Side-Chain Replacements in a Nanobody Against an Archaeal DUF4364 Protein

The surface covered by this nanobody is largely helical and rich in acidic residues, with small polar and hydrophobic side chains among them. It belongs to the target, a DUF4364 family protein from a Thermoplasmatales archaeon. All structures and binding outcomes described here came from computation, not from experiment.

Target sequence: MGVKLINSRRSELEILADILSKSVDGAKKTEILYQVNLSYIQLRNYLSFLIDKGLIEKETDREGKTLYRTSEKGSELLEKLNEVISLLD

Starting nanobody sequence: QVQLVESGGGLVQAGGSLRLSCAASRRTPPPAVMAWFRQAPGKEREFVAKIKIVGGSTTYGDSVKGRFTISRDNAEYLVYLQMDSLKPEDTAVYYCAALLLVRAGGRPDDYDYWGQGTQVTVSS

Here is the predicted structure of the unmutated complex.
């Protein structure tokens, strides 16, 4: 599972990177929930933080459903997090 | 947003060599890991090799270790698979795959993007 930390729990930065990576092409909340393996409350909190920092943007698809898309700033953060993770691996 | 295009497949005699290429699109974010998988008729996709784009570390499947080499060029948009000492059991469709996050990537379900595949046929 990517970077192996001191314990088996993912860091908050690893969770942010995972959400960003799964949202690059636009993702529904339920897709992110499943693919990142978070509780609904955790995902809501992480998405709120990411949107507030401009790292993810909300948009509406053709069917009126909300999609979450990694912004340009979010893509830059993901790239830097991958550099950090690579140094720890 | 990442598009992967494989090339270099073909027919080769046992004991021969072949080099596959995979071109990844220049998208933000760029891929963090690129890999090769293969699928023979009637079988599941098998991990062949992967390379981390930052740092260049490589990992190989047991069946190809010592015979295949994964590498990338300095531009970071091309990944190669050099296949030496080819055997008939190497016959398969070879797929390029990419991950946007550095993580373990030994299983097909781990990968975010896939190419269309290129056929490699090794004759006896």
């Amino acid at each position: 599972m990517g970077v192996k930390l001191i314990n088996s729990r993912r860091s908050e930065l690893e969770i942010l990177a995972d959400i960003l990576s799964k949202s690059v092409d636009g993702a529904k909340k339920t897709e992110i929930l499943y693919q990142v393996n978070l509780s609904y409350i955790q995902l809501r909190n992480y998405l709120s933080f990411l949107i507030d920092k401009g790292l993810i943007e909300k948009e509406t698809d053709r069917e009126g459903k909300t999609l979450y898309r990694t912004s340009e700033k979010g893509s830059e953060l993901l790239e830097k997090l991958n550099e950090v993770i690579s140094l720890l691996d | 947003q990442v598009q992967l295009v494989e090339s270099g497949g073909g027919l080769v005699q046992a004991g021969g060599s072949l080099r596959l290429s995979c071109a990844a699109s220049r998208r933000t974010p760029p891929p963090a890991v690129m890999a090769w998988f293969r699928q023979a008729p009637g079988k599941e996709r098998e991990f062949v090799a992967k390379i981390k784009i930052v740092g260049g570390s490589t990992t190989y499947g047991d069946s190809v270790k010592g015979r295949f080499t994964i590498s990338r060029d300095n531009a970071e948009y091309l990944v190669y698979l050099q296949m030496d000492s080819l055997k008939p059991e190497d016959t398969a469709v070879y797929y390029c795959a990419a991950l946007l996050l550095v993580r373990a990537g030994g299983r097909p379900d781990d990968y975010d993007y896939w190419g269309q595949g290129t056929q490699v046929t090794v004759s006896s």

Residues are numbered sequentially along each chain, without an antibody numbering scheme. The site comprised two stretches of the target, E14 to D25 and S75 to D89, each helical up to a final loop aspartate. In the starting model, the binder's CDR1 lay against target V24 and the second stretch, CDR2 reached S86 and D89, and CDR3 spanned both stretches. Each round modified the best design so far and was compared with it.

Round 1. With L to F at position 101, in CDR3, the binder was predicted to bind more tightly, and the replacement was kept. Leucine had packed against target A17 and D18, and phenylalanine also reached E14 and I85. The larger ring probably covered the surface between the two stretches more fully, outweighing the loss of a salt bridge from binder R103 to target D18. R103 also moved away from the target's like-charged K22.

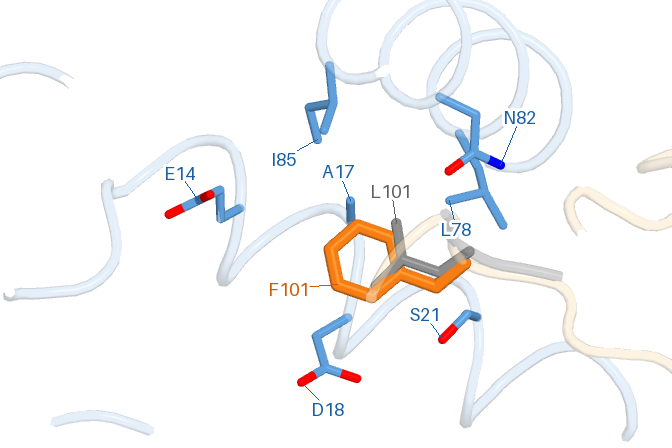
L to F at position 101, with the old side chain gray, the new one orange and target residues, including E14, A17, D18 and I85, blue. Only one of the repeated predictions is pictured each time, with dashes for its possible hydrogen bonds; only those that persist from model to model count as bonds in the text.

Round 2. Replacing Y with E at position 113, in CDR3, weakened predicted binding. Tyrosine had packed against target D25 and hydrogen-bonded to it, whereas glutamate made no lasting contact, plausibly because the two acids repel. The pose shifted: binder R27 engaged target S21, V24 and D25, while binder P29 and P30 lost packing. Tyrosine stayed.

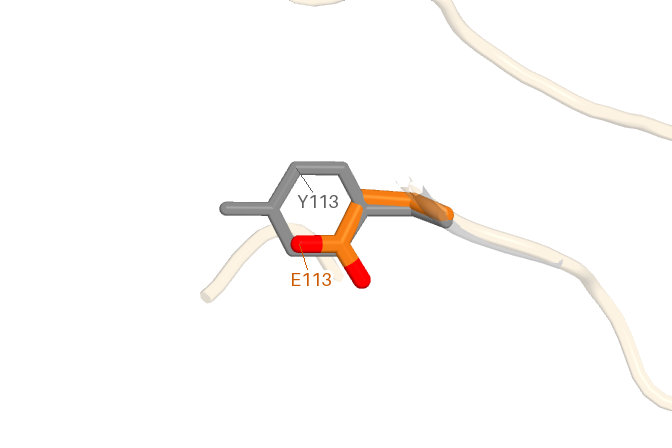
Y to E at position 113, with the old binder laid onto the new pose and no target residue close enough to draw.

Round 3. V to N at position 54, in CDR2, left predicted binding about the same and was not adopted. Valine had touched target E83 and S86, and asparagine touched only E83. Gains elsewhere, including the restored salt bridge from binder R103 to target D18, may have compensated.

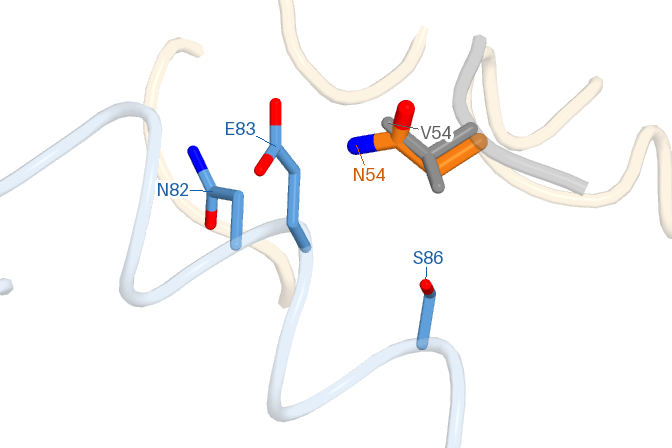
V to N at position 54, beside target N82, E83 and S86.

Round 4. After L to P at position 100, in CDR3, the design was predicted to bind far more weakly and was discarded. Leucine had packed against target S21 and V24 while its backbone hydrogen-bonded to N82. With proline, no reliable pose emerged. Proline lacks a backbone NH and restricts loop shape, and either property could have disrupted this arrangement.

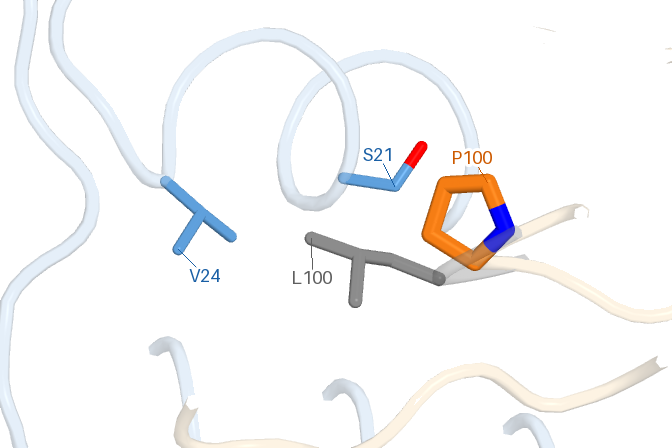
L to P at position 100, with target S21 and V24.

Round 5. T to L at position 28, in CDR1, together with F to P at position 101, gave weaker predicted binding, so neither was kept. Leucine lost threonine's faint contact with target S75. Proline touched target A17 and S21 but gave up E14, D18 and I85. Losing the ring's coverage was a likely cause, although the two replacements were not tested apart.

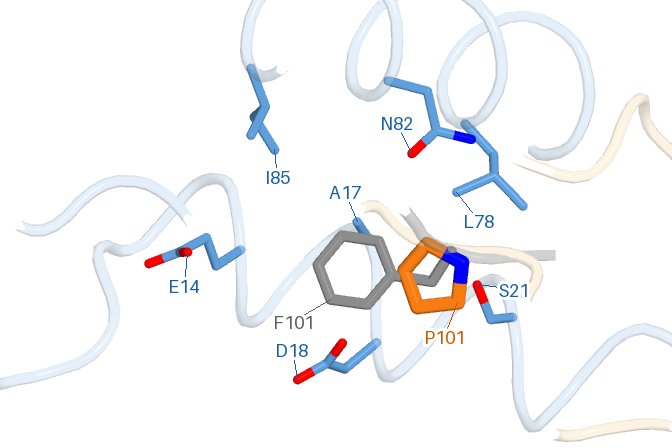
F to P at position 101, with target E14, A17, D18, S21 and I85.

Round 6. A design carrying T to K at position 28 and P to R at position 30 was predicted to bind more tightly, and both replacements were carried forward. Arginine retained proline's packing on target E79, adding a backbone hydrogen bond to it and a salt bridge to E83. Lysine only grazed target S75, E76 and E79, while binder P29 gained packing on E79. Positive charge in CDR1 probably suited this acidic helix, but neither replacement could be credited alone.

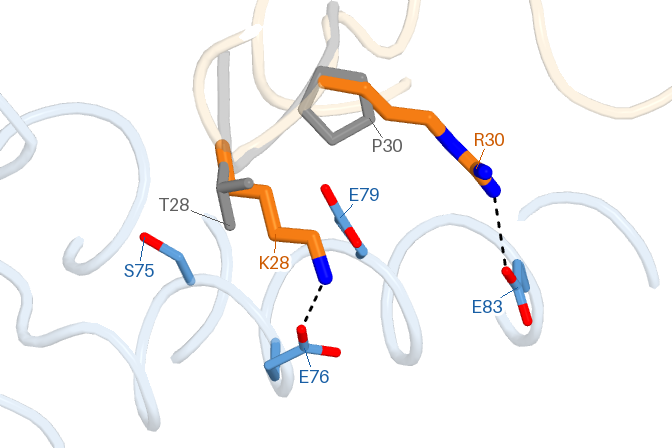
T to K at position 28 and P to R at position 30, facing target S75, E76, E79 and E83.

Round 7. Predicted binding became far weaker with L to I at position 100 and Y to H at position 113, and the pair was dropped. Isoleucine held target S21 and N82 but lost V24. The smaller histidine lost tyrosine's hydrogen bond and scarcely reached target D25. Binder V2 gained a backbone hydrogen bond to D25, evidently without making up the difference.

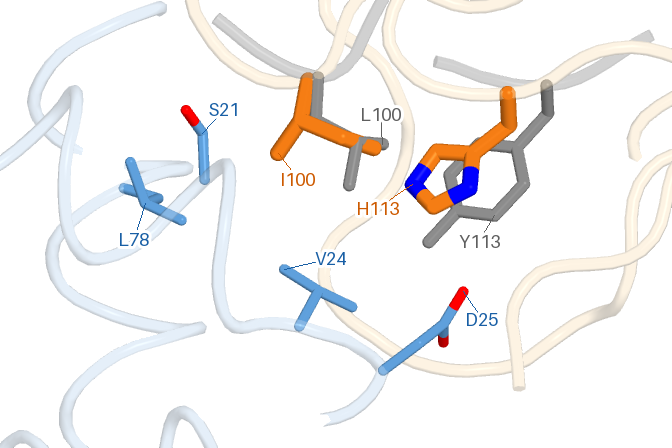
L to I at position 100 and Y to H at position 113, with target S21, V24 and D25.

Round 8. V to A at position 54 made no appreciable difference to predicted binding, and valine was retained. Alanine touched target E83 but not S86, and binder R30 lost its salt bridge to E83. Together with round 3, this suggested that the S86 contact contributed little.

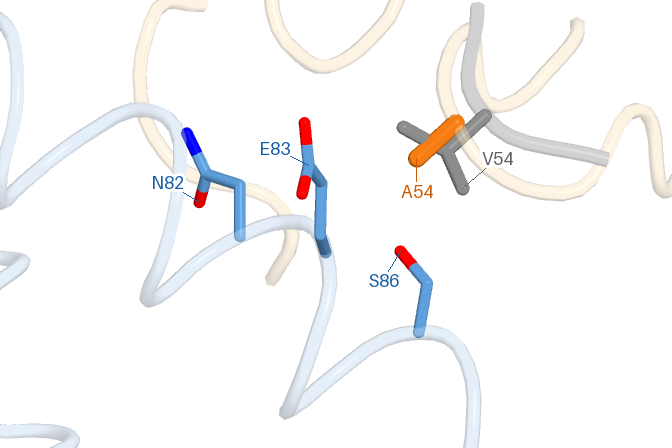
A close-up of V to A at position 54, near target E83 and S86.

Round 9. Combining R to Y at position 30 with L to K at position 100 produced a design predicted to bind far more weakly, which was set aside. Tyrosine kept the backbone hydrogen bond to target E79 but lost the packing there and the E83 salt bridge. Lysine preserved leucine's contacts, though it placed a charge against the target's hydrophobic V24. Either change could have been costly.

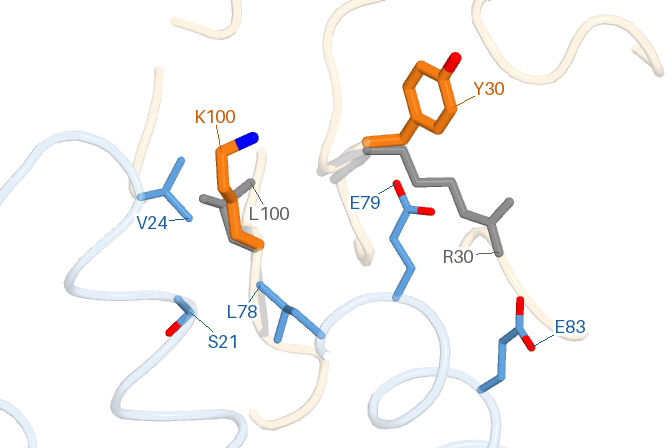
R to Y at position 30 and L to K at position 100, with target S21, V24, E79 and E83.

Round 10. P to V at position 29, in CDR1, weakened predicted binding and was not kept. Valine still packed against target V24, S75 and L78, but no longer against E79. Proline's ring may have both fitted the surface better and steadied the loop.

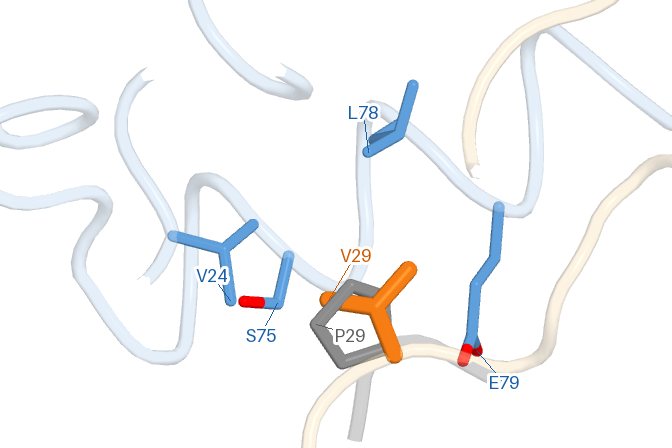
P to V at position 29, among target V24, S75, L78 and E79.

Round 11. On its own, L to I at position 100 was predicted to make the binder bind more weakly, so leucine remained. Contact with target V24 again disappeared, and binder F101 exchanged target D18 for L78. Because the two side chains are isomers, shape was the likely issue. The steeper decline in round 7 implied that H113 had added a cost of its own.

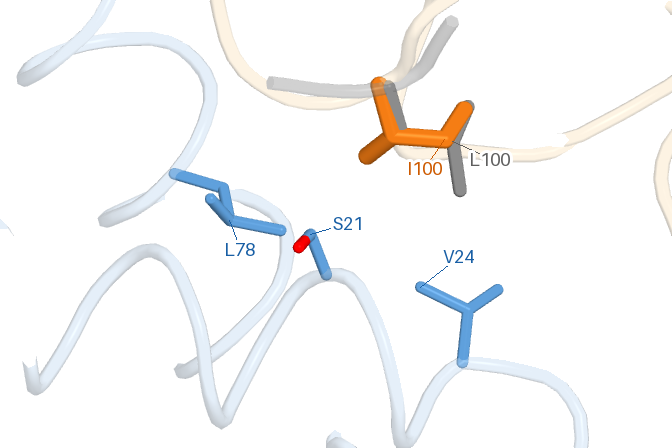
L to I at position 100, beside target S21, V24 and L78.

Round 12. With P to S at position 29, predicted binding was far weaker, and proline was retained. Serine touched target V24 and hydrogen-bonded to S75, but no longer packed against S75, L78 or E79. Since valine had cost less, nonpolar coverage seemed to matter more here than a hydrogen bond.

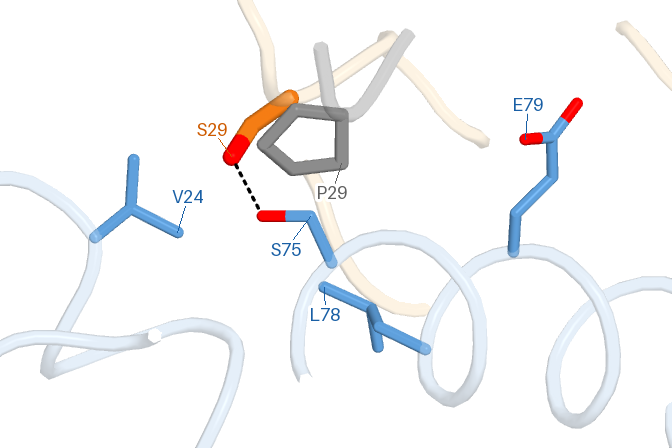
P to S at position 29, with target V24, S75, L78 and E79.

Round 13. A to H at position 32, in CDR1, and L to N at position 100 were together predicted to weaken binding greatly, and both were discarded. Histidine touched target N82 as alanine had, while asparagine lost V24. Binder V102 lost its packing and backbone hydrogen bond to N82, and binder R30 lost its salt bridge. Crowding by histidine or poorer packing by asparagine could have been responsible.

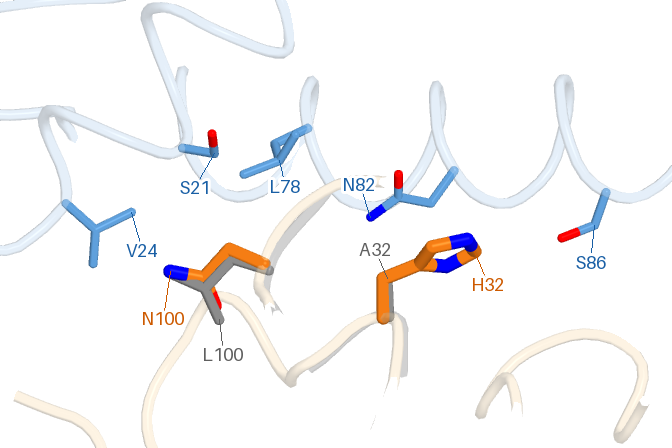
A to H at position 32 and L to N at position 100, with target S21, V24 and N82.

Round 14. The binder was predicted to bind more weakly after F to Y at position 101, so phenylalanine stayed. Tyrosine kept all of the ring's contacts and added target L78, so the contacts did not explain the result. Its hydroxyl may have been partly buried without a good partner.

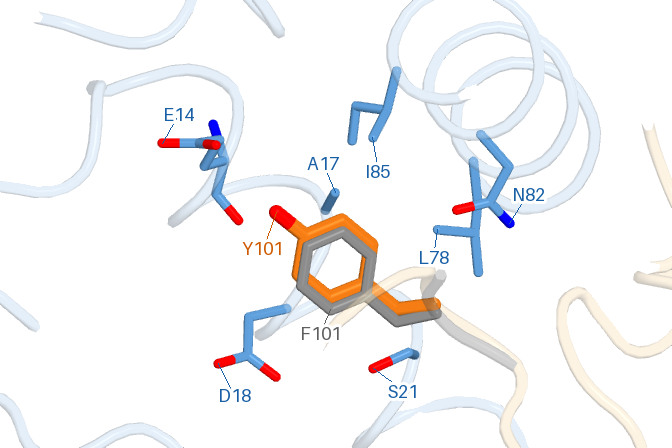
F to Y at position 101, among target E14, A17, D18, L78 and I85.

Round 15. K to E at position 28 gave weaker predicted binding and was not adopted. Glutamate brushed target S75 and E79, and lysine had also brushed E76. With so little direct contact, repulsion from the acidic helix was a plausible explanation.

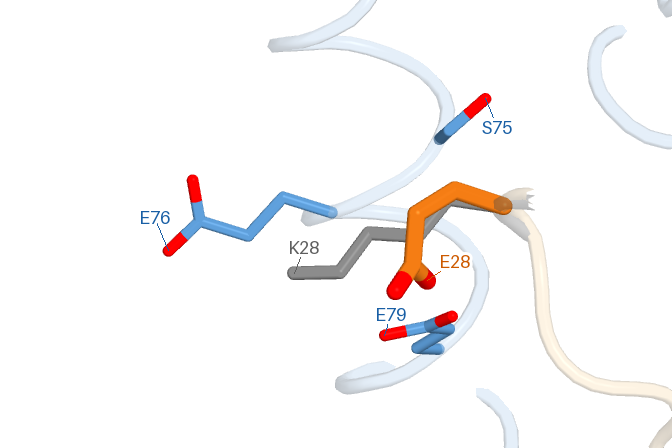
K to E at position 28, near target S75, E76 and E79.

Round 16. Y to K at position 113 was also predicted to weaken binding, and was dropped. Lysine formed a salt bridge with target D25 in place of tyrosine's hydrogen bond and packing. An exposed ion pair apparently could not substitute for the ring.

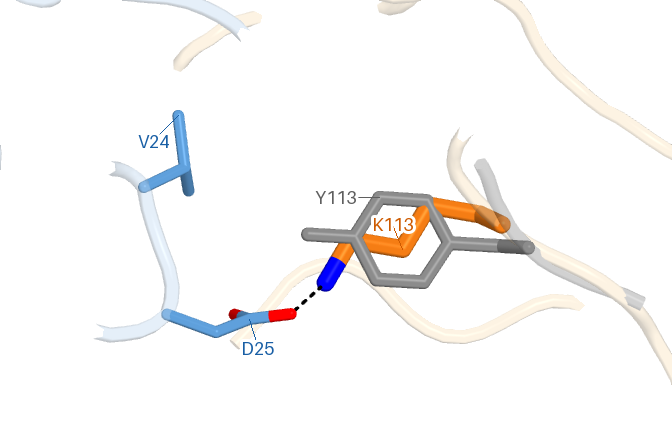
Y to K at position 113, beside target V24 and D25.

Round 17. With Y to R at position 113, the design was predicted to bind more weakly, and tyrosine again stayed. Arginine likewise formed a salt bridge with target D25 without packing against it, reinforcing the inference that complementary charge was not enough.

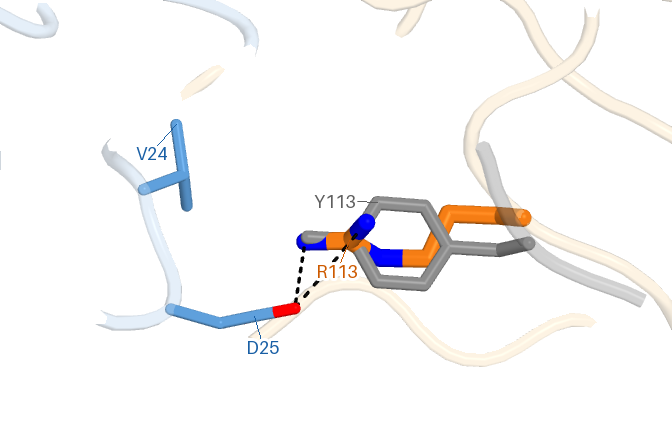
Y to R at position 113, beside target V24 and D25.

Round 18. G to N at position 106, in CDR3, yielded a design predicted to bind more tightly, which became the best design so far. Neither residue made steady contact with the target, and binder V54 and F101 lost target S86 and I85, respectively. The contacts therefore offered no explanation, although replacing a flexible glycine might have steadied the loop.

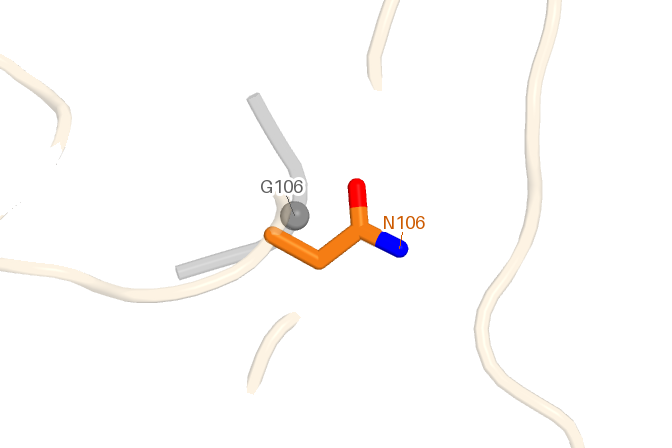
G to N at position 106, with no target residue near enough to be drawn.

Round 19. Y to D at position 113 led to weaker predicted binding and was not kept. Aspartate lost tyrosine's hydrogen bond and packing and brought a negative charge close to target D25, which probably repelled it. Binder Q1 also lost contact with D25.

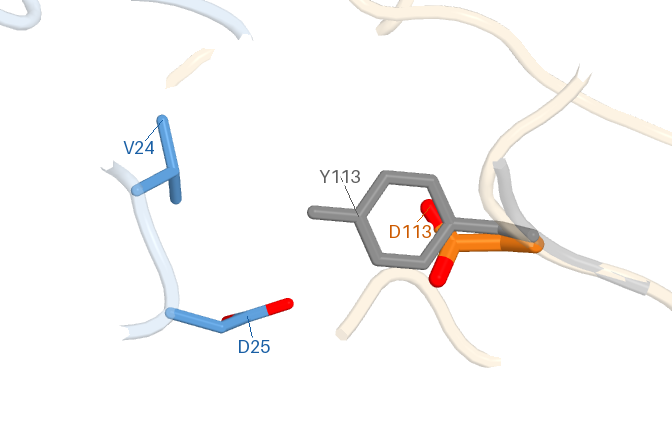
Y to D at position 113, next to target V24 and D25.

The best design overall came from round 18 and carried K28, R30, F101 and N106. It had a confidently modelled interface and was predicted to bind far more tightly than the starting nanobody.

Final nanobody sequence: QVQLVESGGGLVQAGGSLRLSCAASRRKPRPAVMAWFRQAPGKEREFVAKIKIVGGSTTYGDSVKGRFTISRDNAEYLVYLQMDSLKPEDTAVYYCAALLFVRAGNRPDDYDYWGQGTQVTVSS

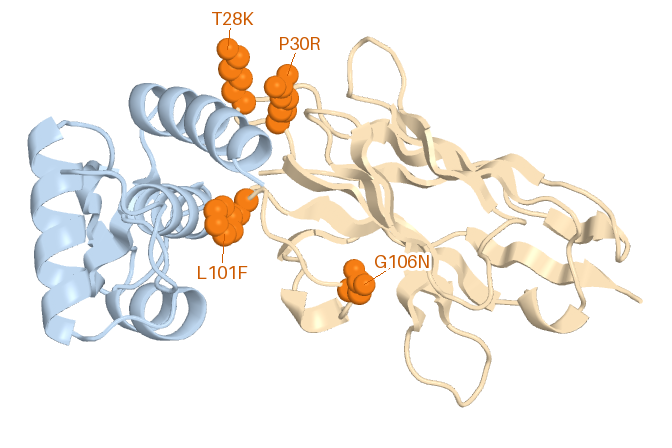
The final complex, with the target pale blue, the binder pale orange and side chains that differ from the start as orange spheres.

Against this target, the predictions favored a nonpolar core of binder residues: proline at 29 against target V24, S75, L78 and E79; leucine at 100 against S21 and V24; and phenylalanine at 101 over E14, A17 and D18. Backbone hydrogen bonds from binder positions 100 and 102 held target N82. Around this core, they favored the basic pair K28 and R30 facing the acidic helix, and tyrosine at 113 to both pack against and hydrogen-bond to target D25. Asparagine at 106 was preferred to glycine for unclear reasons, and position 54 tolerated alanine or asparagine. The salt bridges of binder K52, R103 and D112 were not tested directly. The predictions argued against glutamate at 28, valine and especially serine at 29, proline or isoleucine at 100, tyrosine at 101, and charge of either sign at 113.